Side-chain swaps in an antibody Fv against a lipoyl-binding domain-containing protein

The target is a lipoyl-binding domain-containing protein from Pseudomonadota.

Target sequence: MADLVVSSGFWVTRMLPEGTVEKWLVADGADVASDDPLVDLRIENQLVRLKSPDTGRLTIFAQQNSIVEPGTVVARVSHA

Starting Fv, with VH and VL each numbered sequentially: VH: EVQLQQSGPVLVKPGASVKISCKASGYDFTKGSIHWVRQSNGKSLEWIGRIIVNSDYTSYKHNFKDKASLTVDKSSSTAYMELHSLTSEDSAVYYCARFSFGYWGQGTTLTVSS VL: QAVVTQESALTTSPGETVTLTCRSSTGAITEDDVVNWVQEKPDHLFTGLIAGTRVPIPGVPARFSGSLIGDKAALTITGAQTEDEAIYFCALLYNSLWVFGGGTKLTVL

Backbone model:
Amino acid sequence: MADLVVSSGFWVTRMLPEGTVEKWLVADGADVASDDPLVDLRIENQLVRLKSPDTGRLTIFAQQNSIVEPGTVVARVSHA
Amino acid sequence: EVQLQQSGPVLVKPGASVKISCKASGYDFTKGSIHWVRQSNGKSLEWIGRIIVNSDYTSYKHNFKDKASLTVDKSSSTAYMELHSLTSEDSAVYYCARFSFGYWGQGTTLTVSS
Amino acid sequence: QAVVTQESALTTSPGETVTLTCRSSTGAITEDDVVNWVQEKPDHLFTGLIAGTRVPIPGVPARFSGSLIGDKAALTITGAQTEDEAIYFCALLYNSLWVFGGGTKLTVL
Repeated sequence: MADLVVSSGFWVTRMLPEGTVEKWLVADGADVASDDPLVDLRIENQLVRLKSPDTGRLTIFAQQNSIVEPGTVVARVSHA
Repeated sequence: EVQLQQSGPVLVKPGASVKISCKASGYDFTKGSIHWVRQSNGKSLEWIGRIIVNSDYTSYKHNFKDKASLTVDKSSSTAYMELHSLTSEDSAVYYCARFSFGYWGQGTTLTVSS
Repeated sequence: QAVVTQESALTTSPGETVTLTCRSSTGAITEDDVVNWVQEKPDHLFTGLIAGTRVPIPGVPARFSGSLIGDKAALTITGAQTEDEAIYFCALLYNSLWVFGGGTKLTVL
């Protein structure tokens, strides 16, 4: 089991450290492999793509248009 | 202007339950998360849990899993924490907070006294 | 479970640089971790200072910065001011749950 966590390193300016979930590339409940691209975030006018931390079944916690912040857990990948 | 307005102070007897509210304004409540934190007599802070508003996903620190229940009412932009089976050790000031603990409610004092 | 440790108290003087630290019982704090810093002033006035280890929250004075120093997270106040006298908490994300440190009481004399 591994959580998909928004890294603190994506924010480099003194703007409010928030971003948004722009688009999930894989459906909730799908089987995914390690390093599969899962989600695009919009952070400081840049698109940031997160990849699966493990192989397993995806559970999405933060839906499209959700606000993300450093440390937001956006999803979990669970072993079957 | 982001504001988190909490319900007023509460005095209850041991064994009671209480529901504390946190009304949000100044941002889109449905897109964020609400965290709950308490400060016991002294200076220590304890994170209780969080709710992701648009999914109703909750997570709790292990010692609060049977103590606290987090909910939201999206139509009123209000988050709630219900505390169960209260004892005097639950007497504290309870806070809601959002966005990396950047913005805090004013606190709700809970006194559990026989 | 994780225990997060901070200095109990520090004293500084106006204009001095002071560094507060935040240590995890579970190992070194690295760039893969998330640490937030919060200030408590009298009458339970809480405000966030740093999100995600390094990022100042908008409106926070530029003298506040977050970093990693060795195995610890750090909050540095460059040119401390008398109004910076407060209690400072760090919060570490551990196993997707937040853990607060015990807080550091900063005195500015």

Every structure and binding effect described here is computed, and none has been measured.

1. What happens when VH S33->R puts a long, positively charged side chain in CDR-H1?

Result: The mutant is predicted to bind more tightly than the starting design. The serine has no lasting contact with the target, whereas the arginine forms a salt bridge with target E69, hydrogen-bonds to the backbone of target I67 and rests against target T72. Its reach and charge probably let it use polar partners too distant for serine. Elsewhere, VL R54 and V55 come into contact with target R14. The swap is kept, and this mutant becomes the best design so far.

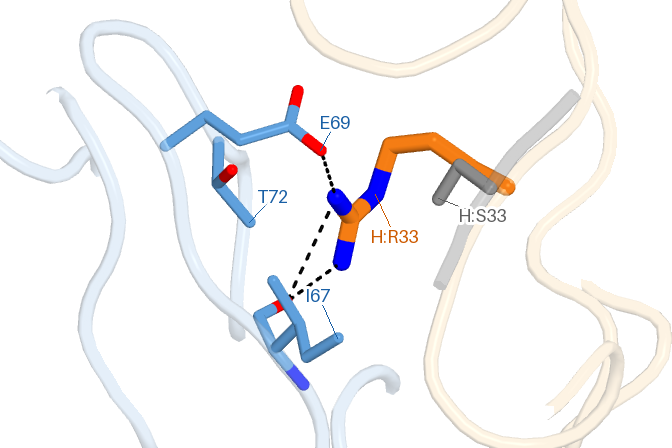
VH S33->R is shown with target I67, E69 and T72, with the old side chain in gray, the new one in orange and the target residues in blue. In every panel, a dashed line is a polar contact in that particular model; the description keeps to bonds found in a majority of the models.

2. How does VH F99->D, which trades an aromatic ring in CDR-H3 for a small acid, affect binding?

Result: The swap is predicted to be strongly deleterious. In the best design so far, the phenylalanine lies against target P17, E18 and E69, but the mutant cannot be placed on the target with confidence. A likely reason is that aspartate gives up the ring's broad surface while bringing negative charge toward the glutamates. VH F99 stays.

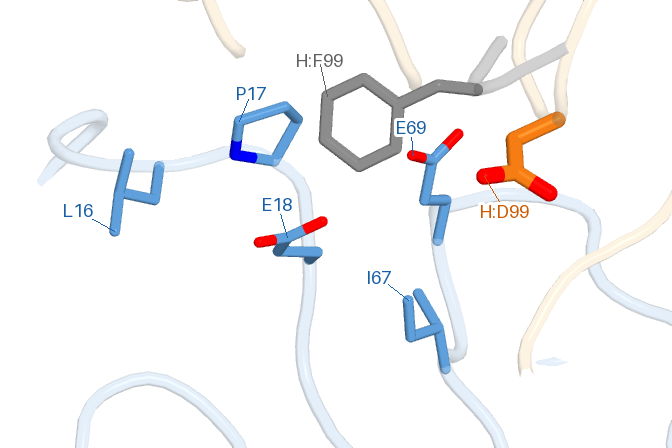
VH F99->D is shown with target L16, P17, E18, I67 and E69.

3. What does VH S55->F do by introducing an aromatic ring into CDR-H2?

Result: This mutant is predicted to bind much more weakly than the best design so far. The serine hydrogen-bonds to the backbone of target F61, and with phenylalanine no reliable bound arrangement emerges. Loss of the hydroxyl is a plausible cause, and the ring's bulk may add to the cost. The swap is dropped.

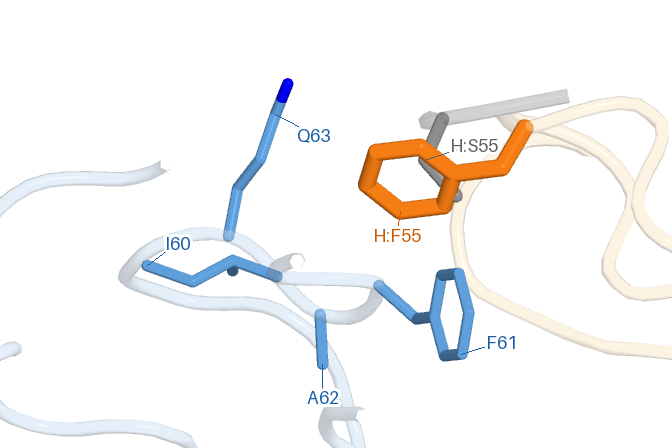
VH S55->F appears beside target I60, F61, A62 and Q63.

4. What is the effect of adding a methyl group in CDR-L2 with VL G52->A?

Result: The effect is predicted to be strongly deleterious. The glycine backbone hydrogen-bonds to target S8, while the alanine mutant has no dependable modelled complex. Alanine has the same backbone groups, so that contact does not explain the loss. Glycine may allow a loop shape that other residues adopt less easily, and it is retained.

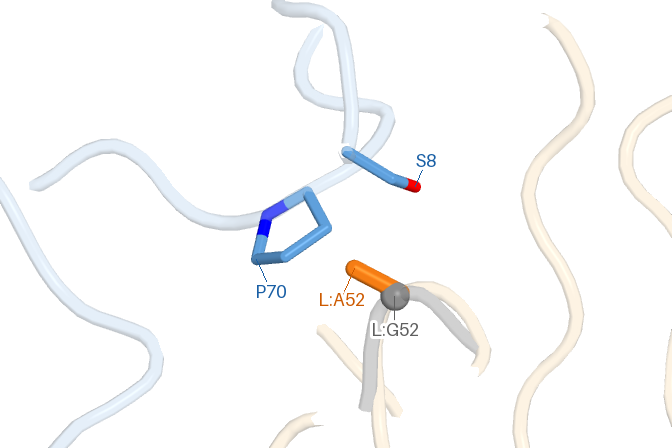
VL G52->A is shown with target S8 and P70, with the mutant laid onto the earlier design's pose.

5. How does the design respond to VH N54->K, from a neutral amide to a longer, charged side chain in CDR-H2?

Result: It is predicted to bind much more weakly. The asparagine touches target Q63 and hydrogen-bonds to target S66, and lysine keeps only the Q63 contact. Packing is also lost between VL R54 and target R14, and between VL V55 and target L16. The short amide seems better placed for the hydrogen bond than a long, flexible amine. VH N54 stays.

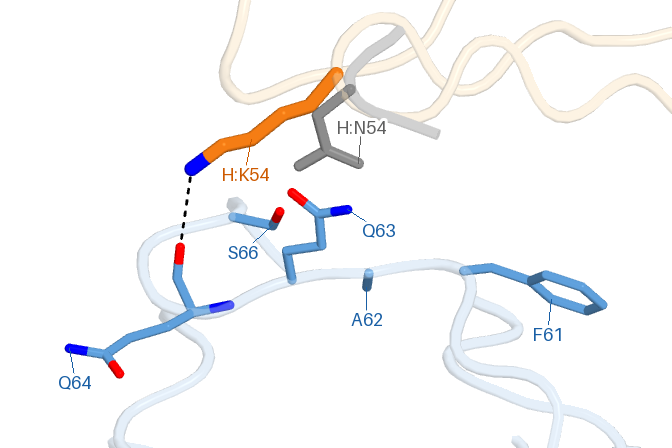
VH N54->K is drawn with target F61, A62, Q63, Q64 and S66.

6. What follows from VH S55->T, which adds a methyl branch in CDR-H2?

Result: The swap is predicted to be beneficial. Threonine preserves the serine's hydrogen bond to the backbone of target F61 and adds packing against target F61 and Q63. Set beside the phenylalanine mutant, this suggests that a little extra surface helps as long as the hydroxyl remains. The best design so far now carries VH R33 and T55.

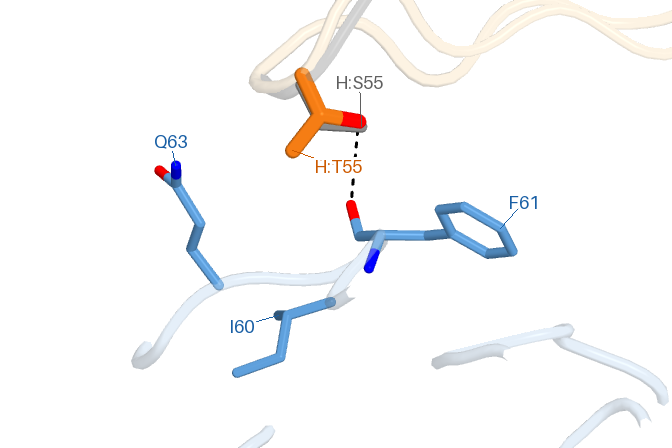
VH S55->T is shown with target I60, F61 and Q63.

7. What happens when VH F99->L replaces the CDR-H3 ring with a branched aliphatic side chain?

Result: The mutant is predicted to bind much more weakly than the best design so far. Leucine still touches target E69 and picks up target L16, but it loses the ring's contacts with target P17 and E18. Among other shifts, VH T55 stops packing against target F61, and the backbone hydrogen bond to target S8 passes from VL D33 to VL G52. With aspartate and leucine both faring poorly, the site appears to need a broad, flat ring more than hydrophobicity alone. The swap is dropped.

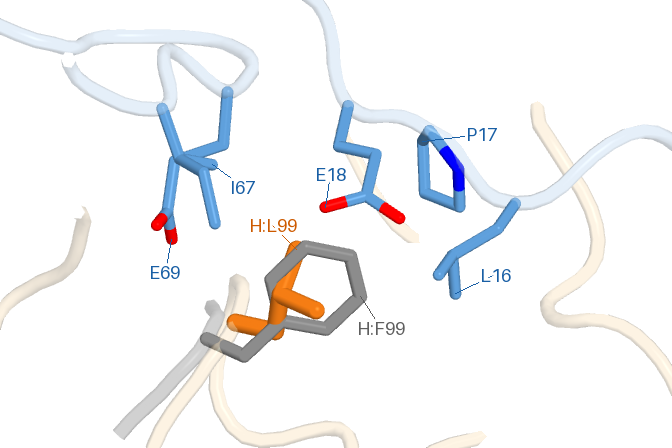
VH F99->L appears with target L16, P17, E18, I67 and E69.

8. How does VH T55->I, from one branched side chain to another in CDR-H2, change binding?

Result: The change is predicted to be strongly deleterious. Isoleucine still lies against target F61, but loses the hydrogen bond to its backbone and the contact with target Q63. The neighboring VH N54 also loses its hydrogen bond to target S66, and VL R54 parts from target R14. Serine and threonine both have a hydroxyl that phenylalanine and isoleucine lack, which points to that group as an anchor for this loop. VH T55 stays.

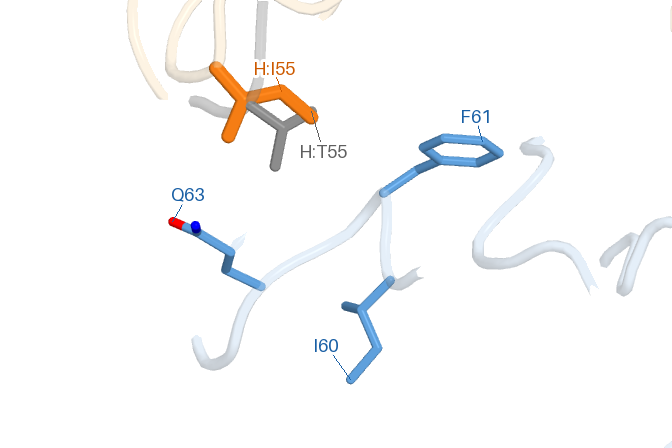
VH T55->I is drawn beside target I60, F61 and Q63.

9. What does VL S96->A, an exchange of small residues in CDR-L3, do?

Result: This mutant is predicted to bind much more weakly. The serine hydrogen-bonds to target D3, and with alanine the position of the Fv on the target becomes uncertain. A hydroxyl is a good donor to a carboxylate and is all that the swap removes, so this bond probably matters. The serine is retained.

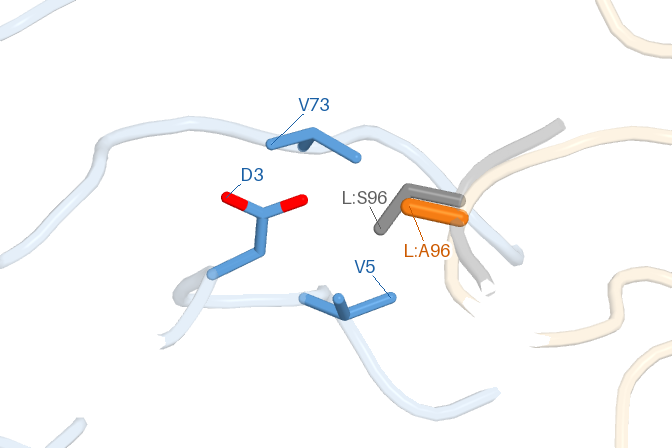
VL S96->A is shown with target D3, V5 and V73.

10. What is the effect of VL D33->N, which turns an acid in CDR-L1 into its neutral amide?

Result: The swap is predicted to be strongly deleterious. The aspartate hydrogen-bonds through its backbone to target S8, whereas asparagine only grazes that residue. VL V55 also loses its packing against target W11, R14 and L16. Since the lost bond comes from the backbone, the side chain's role is probably indirect, perhaps in positioning the VL loops. VL D33 stays.

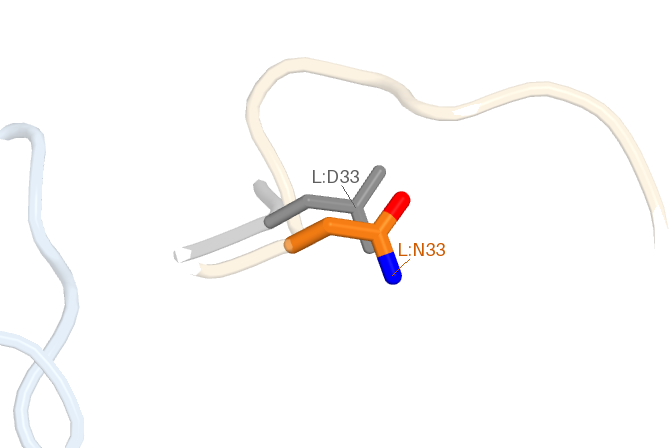
VL D33->N is shown alone, as no target residue is near enough to be drawn.

11. How does the design fare with VH K31->G, which removes a long side chain from CDR-H1?

Result: It is predicted to bind much more weakly. The hydrogen bond between this residue's backbone and that of target I67 survives, but the lysine's packing against I67 disappears. VL R54 and V55 lose touch with target R14, and a new hydrogen bond from VH R33 to target T72 does not compensate. The lysine's hydrocarbon stem likely suits the nonpolar isoleucine, and glycine may also loosen the loop. The swap is dropped.

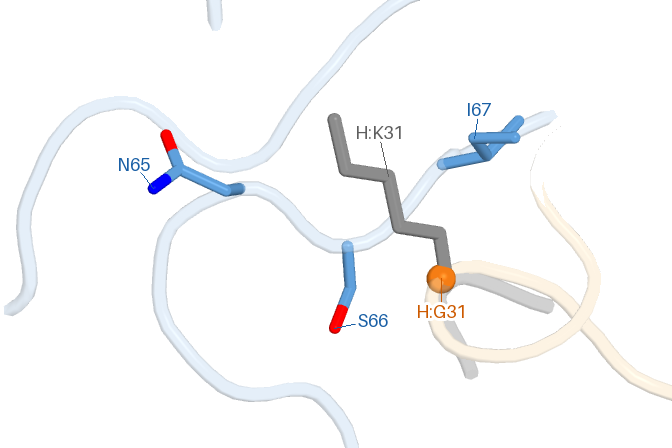
VH K31->G appears with target N65, S66 and I67.

12. What happens when VL R54->L makes a positively charged position in CDR-L2 nonpolar?

Result: The swap is predicted to be strongly deleterious. The arginine lies against target R14 despite their like charges, while leucine makes no persistent contact with the target. VL V55 also loses target L16, although VH R33 gains a hydrogen bond to target T72. Arginines can stack through their flat ends, so the packing here may be worth more than the repulsion costs. VL R54 stays.

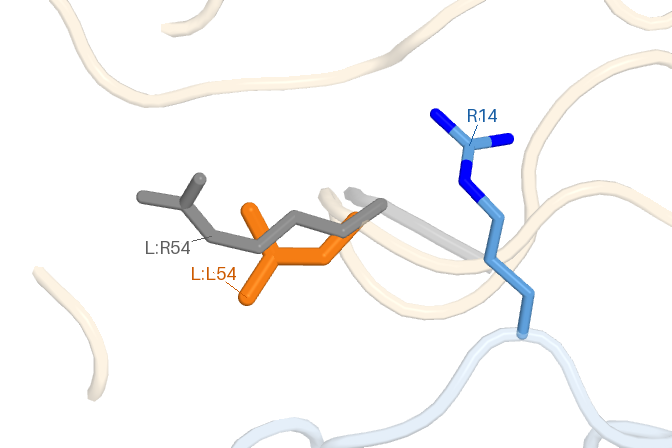
VL R54->L is drawn with target R14.

13. How does VH S100->P, which constrains the backbone of CDR-H3, affect binding?

Result: The mutant is predicted to bind much more weakly. The serine hydrogen-bonds to target E69 through both backbone and side chain, and the proline mutant yields no trustworthy complex. Proline has neither a backbone NH nor a hydroxyl to offer the carboxylate, which probably accounts for the loss, and it may bend the loop as well. The serine is retained.

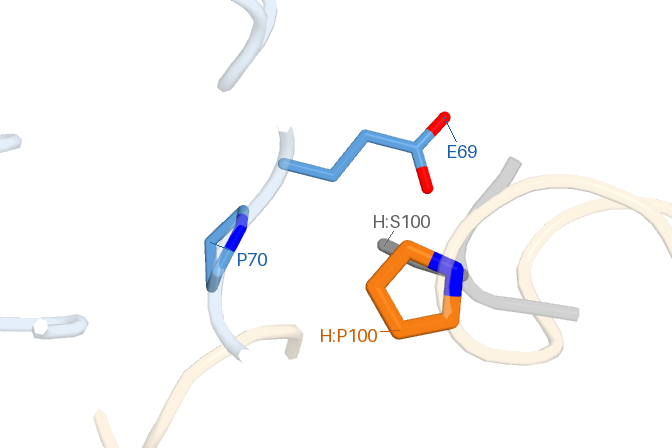
VH S100->P is shown beside target E69 and P70.

14. What does VH I52->Y do by placing a larger, aromatic side chain in CDR-H2?

Result: This mutant is predicted to bind much more tightly than the best design so far. Isoleucine touches only target F61. Tyrosine spreads across target F61, A62 and V73 and hydrogen-bonds to the V73 backbone, while VH F99 gains contact with target I67. The ring seems to cover this nonpolar patch more fully while carrying its hydroxyl to a backbone partner. VH Y52 joins R33 and T55 in the best design so far.

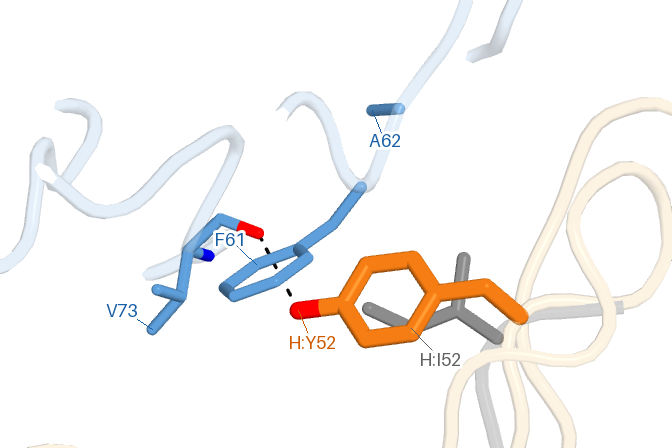
VH I52->Y appears with target F61, A62 and V73.

15. What follows when VH Y52->M puts a flexible, sulfur-containing side chain at the same position?

Result: The mutant is predicted to bind more weakly. Methionine keeps the packing against target F61 and V73, but loses target A62 and the hydrogen bond to the V73 backbone. The contact between VH F99 and target I67 also goes. Nonpolar reach apparently supplies only part of what tyrosine offers, and VH Y52 stays.

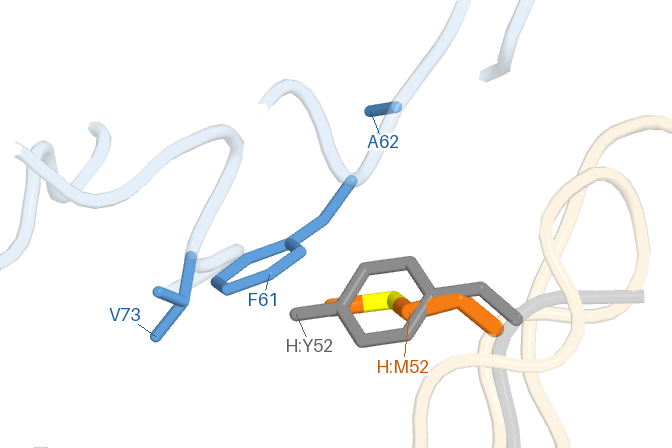
VH Y52->M is drawn with target F61, A62 and V73.

16. How does the design respond to VL G52->D, which adds a short acidic side chain to CDR-L2?

Result: The swap is predicted to be deleterious. In the best design so far, the glycine only brushes target S8 and P70. Aspartate packs against both and hydrogen-bonds to target S8 and the backbone of target G9. VL E31 and V34 also gain contact with target S8, and VH F99 with target L16. However, VH S100 loses its backbone hydrogen bond to target E69, and VL V55 loses target L16. The local gains may come at the price of a poorer fit elsewhere. The swap is dropped.

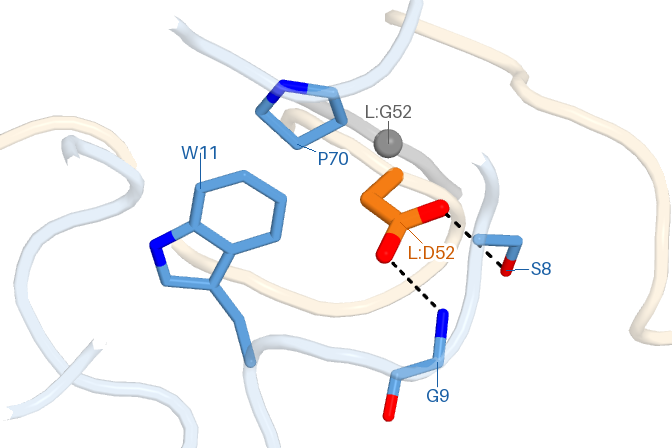
VL G52->D is shown with target S8, G9, W11 and P70.

The best design overall is mutant 14, which combines VH S33->R, S55->T and I52->Y with an unchanged VL. It is predicted to bind much more tightly than the starting design, and its interface is modelled with confidence.

Final Fv: VH: EVQLQQSGPVLVKPGASVKISCKASGYDFTKGRIHWVRQSNGKSLEWIGRIYVNTDYTSYKHNFKDKASLTVDKSSSTAYMELHSLTSEDSAVYYCARFSFGYWGQGTTLTVSS VL: QAVVTQESALTTSPGETVTLTCRSSTGAITEDDVVNWVQEKPDHLFTGLIAGTRVPIPGVPARFSGSLIGDKAALTITGAQTEDEAIYFCALLYNSLWVFGGGTKLTVL

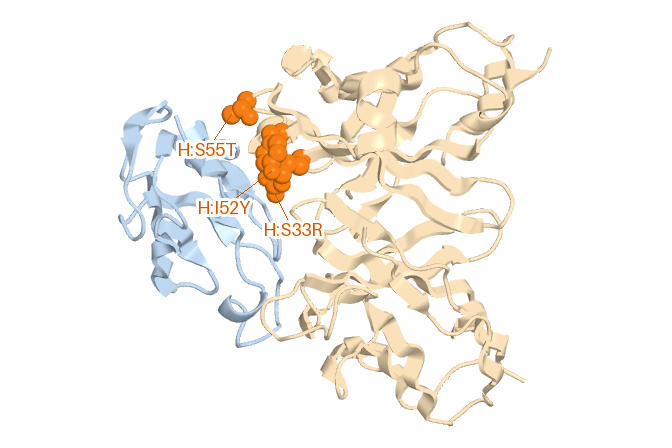
The whole final complex is shown with the target in pale blue, the binder in pale orange and the side chains that differ from the start as orange spheres.

Against this target, the predictions favor side chains that combine packing with a specific polar bond. Around target F61, A62, Q63 and V73, that means tyrosine at VH 52 and a small hydroxyl-bearing residue at VH 55, preferably threonine, each bonded to the target backbone. Around target I67 and E69, they favor the reach and positive charge of arginine at VH 33, an aromatic ring at VH 99, a hydrogen-bond donor at VH 100 and a side chain long enough to pack at VH 31.

In VL, the predictions favor keeping the S96 hydroxyl for target D3, R54 against target R14, and D33 and G52 near target S8. They also prefer asparagine to lysine at VH 54, although it is not among the final design's contacts. They argue against removing hydroxyls that have partners, replacing the aromatic rings with acidic or aliphatic side chains, and putting proline at VH 100. Relieving a like-charge pair or adding local contacts does not by itself improve predicted binding, so each swap is best judged across the whole interface.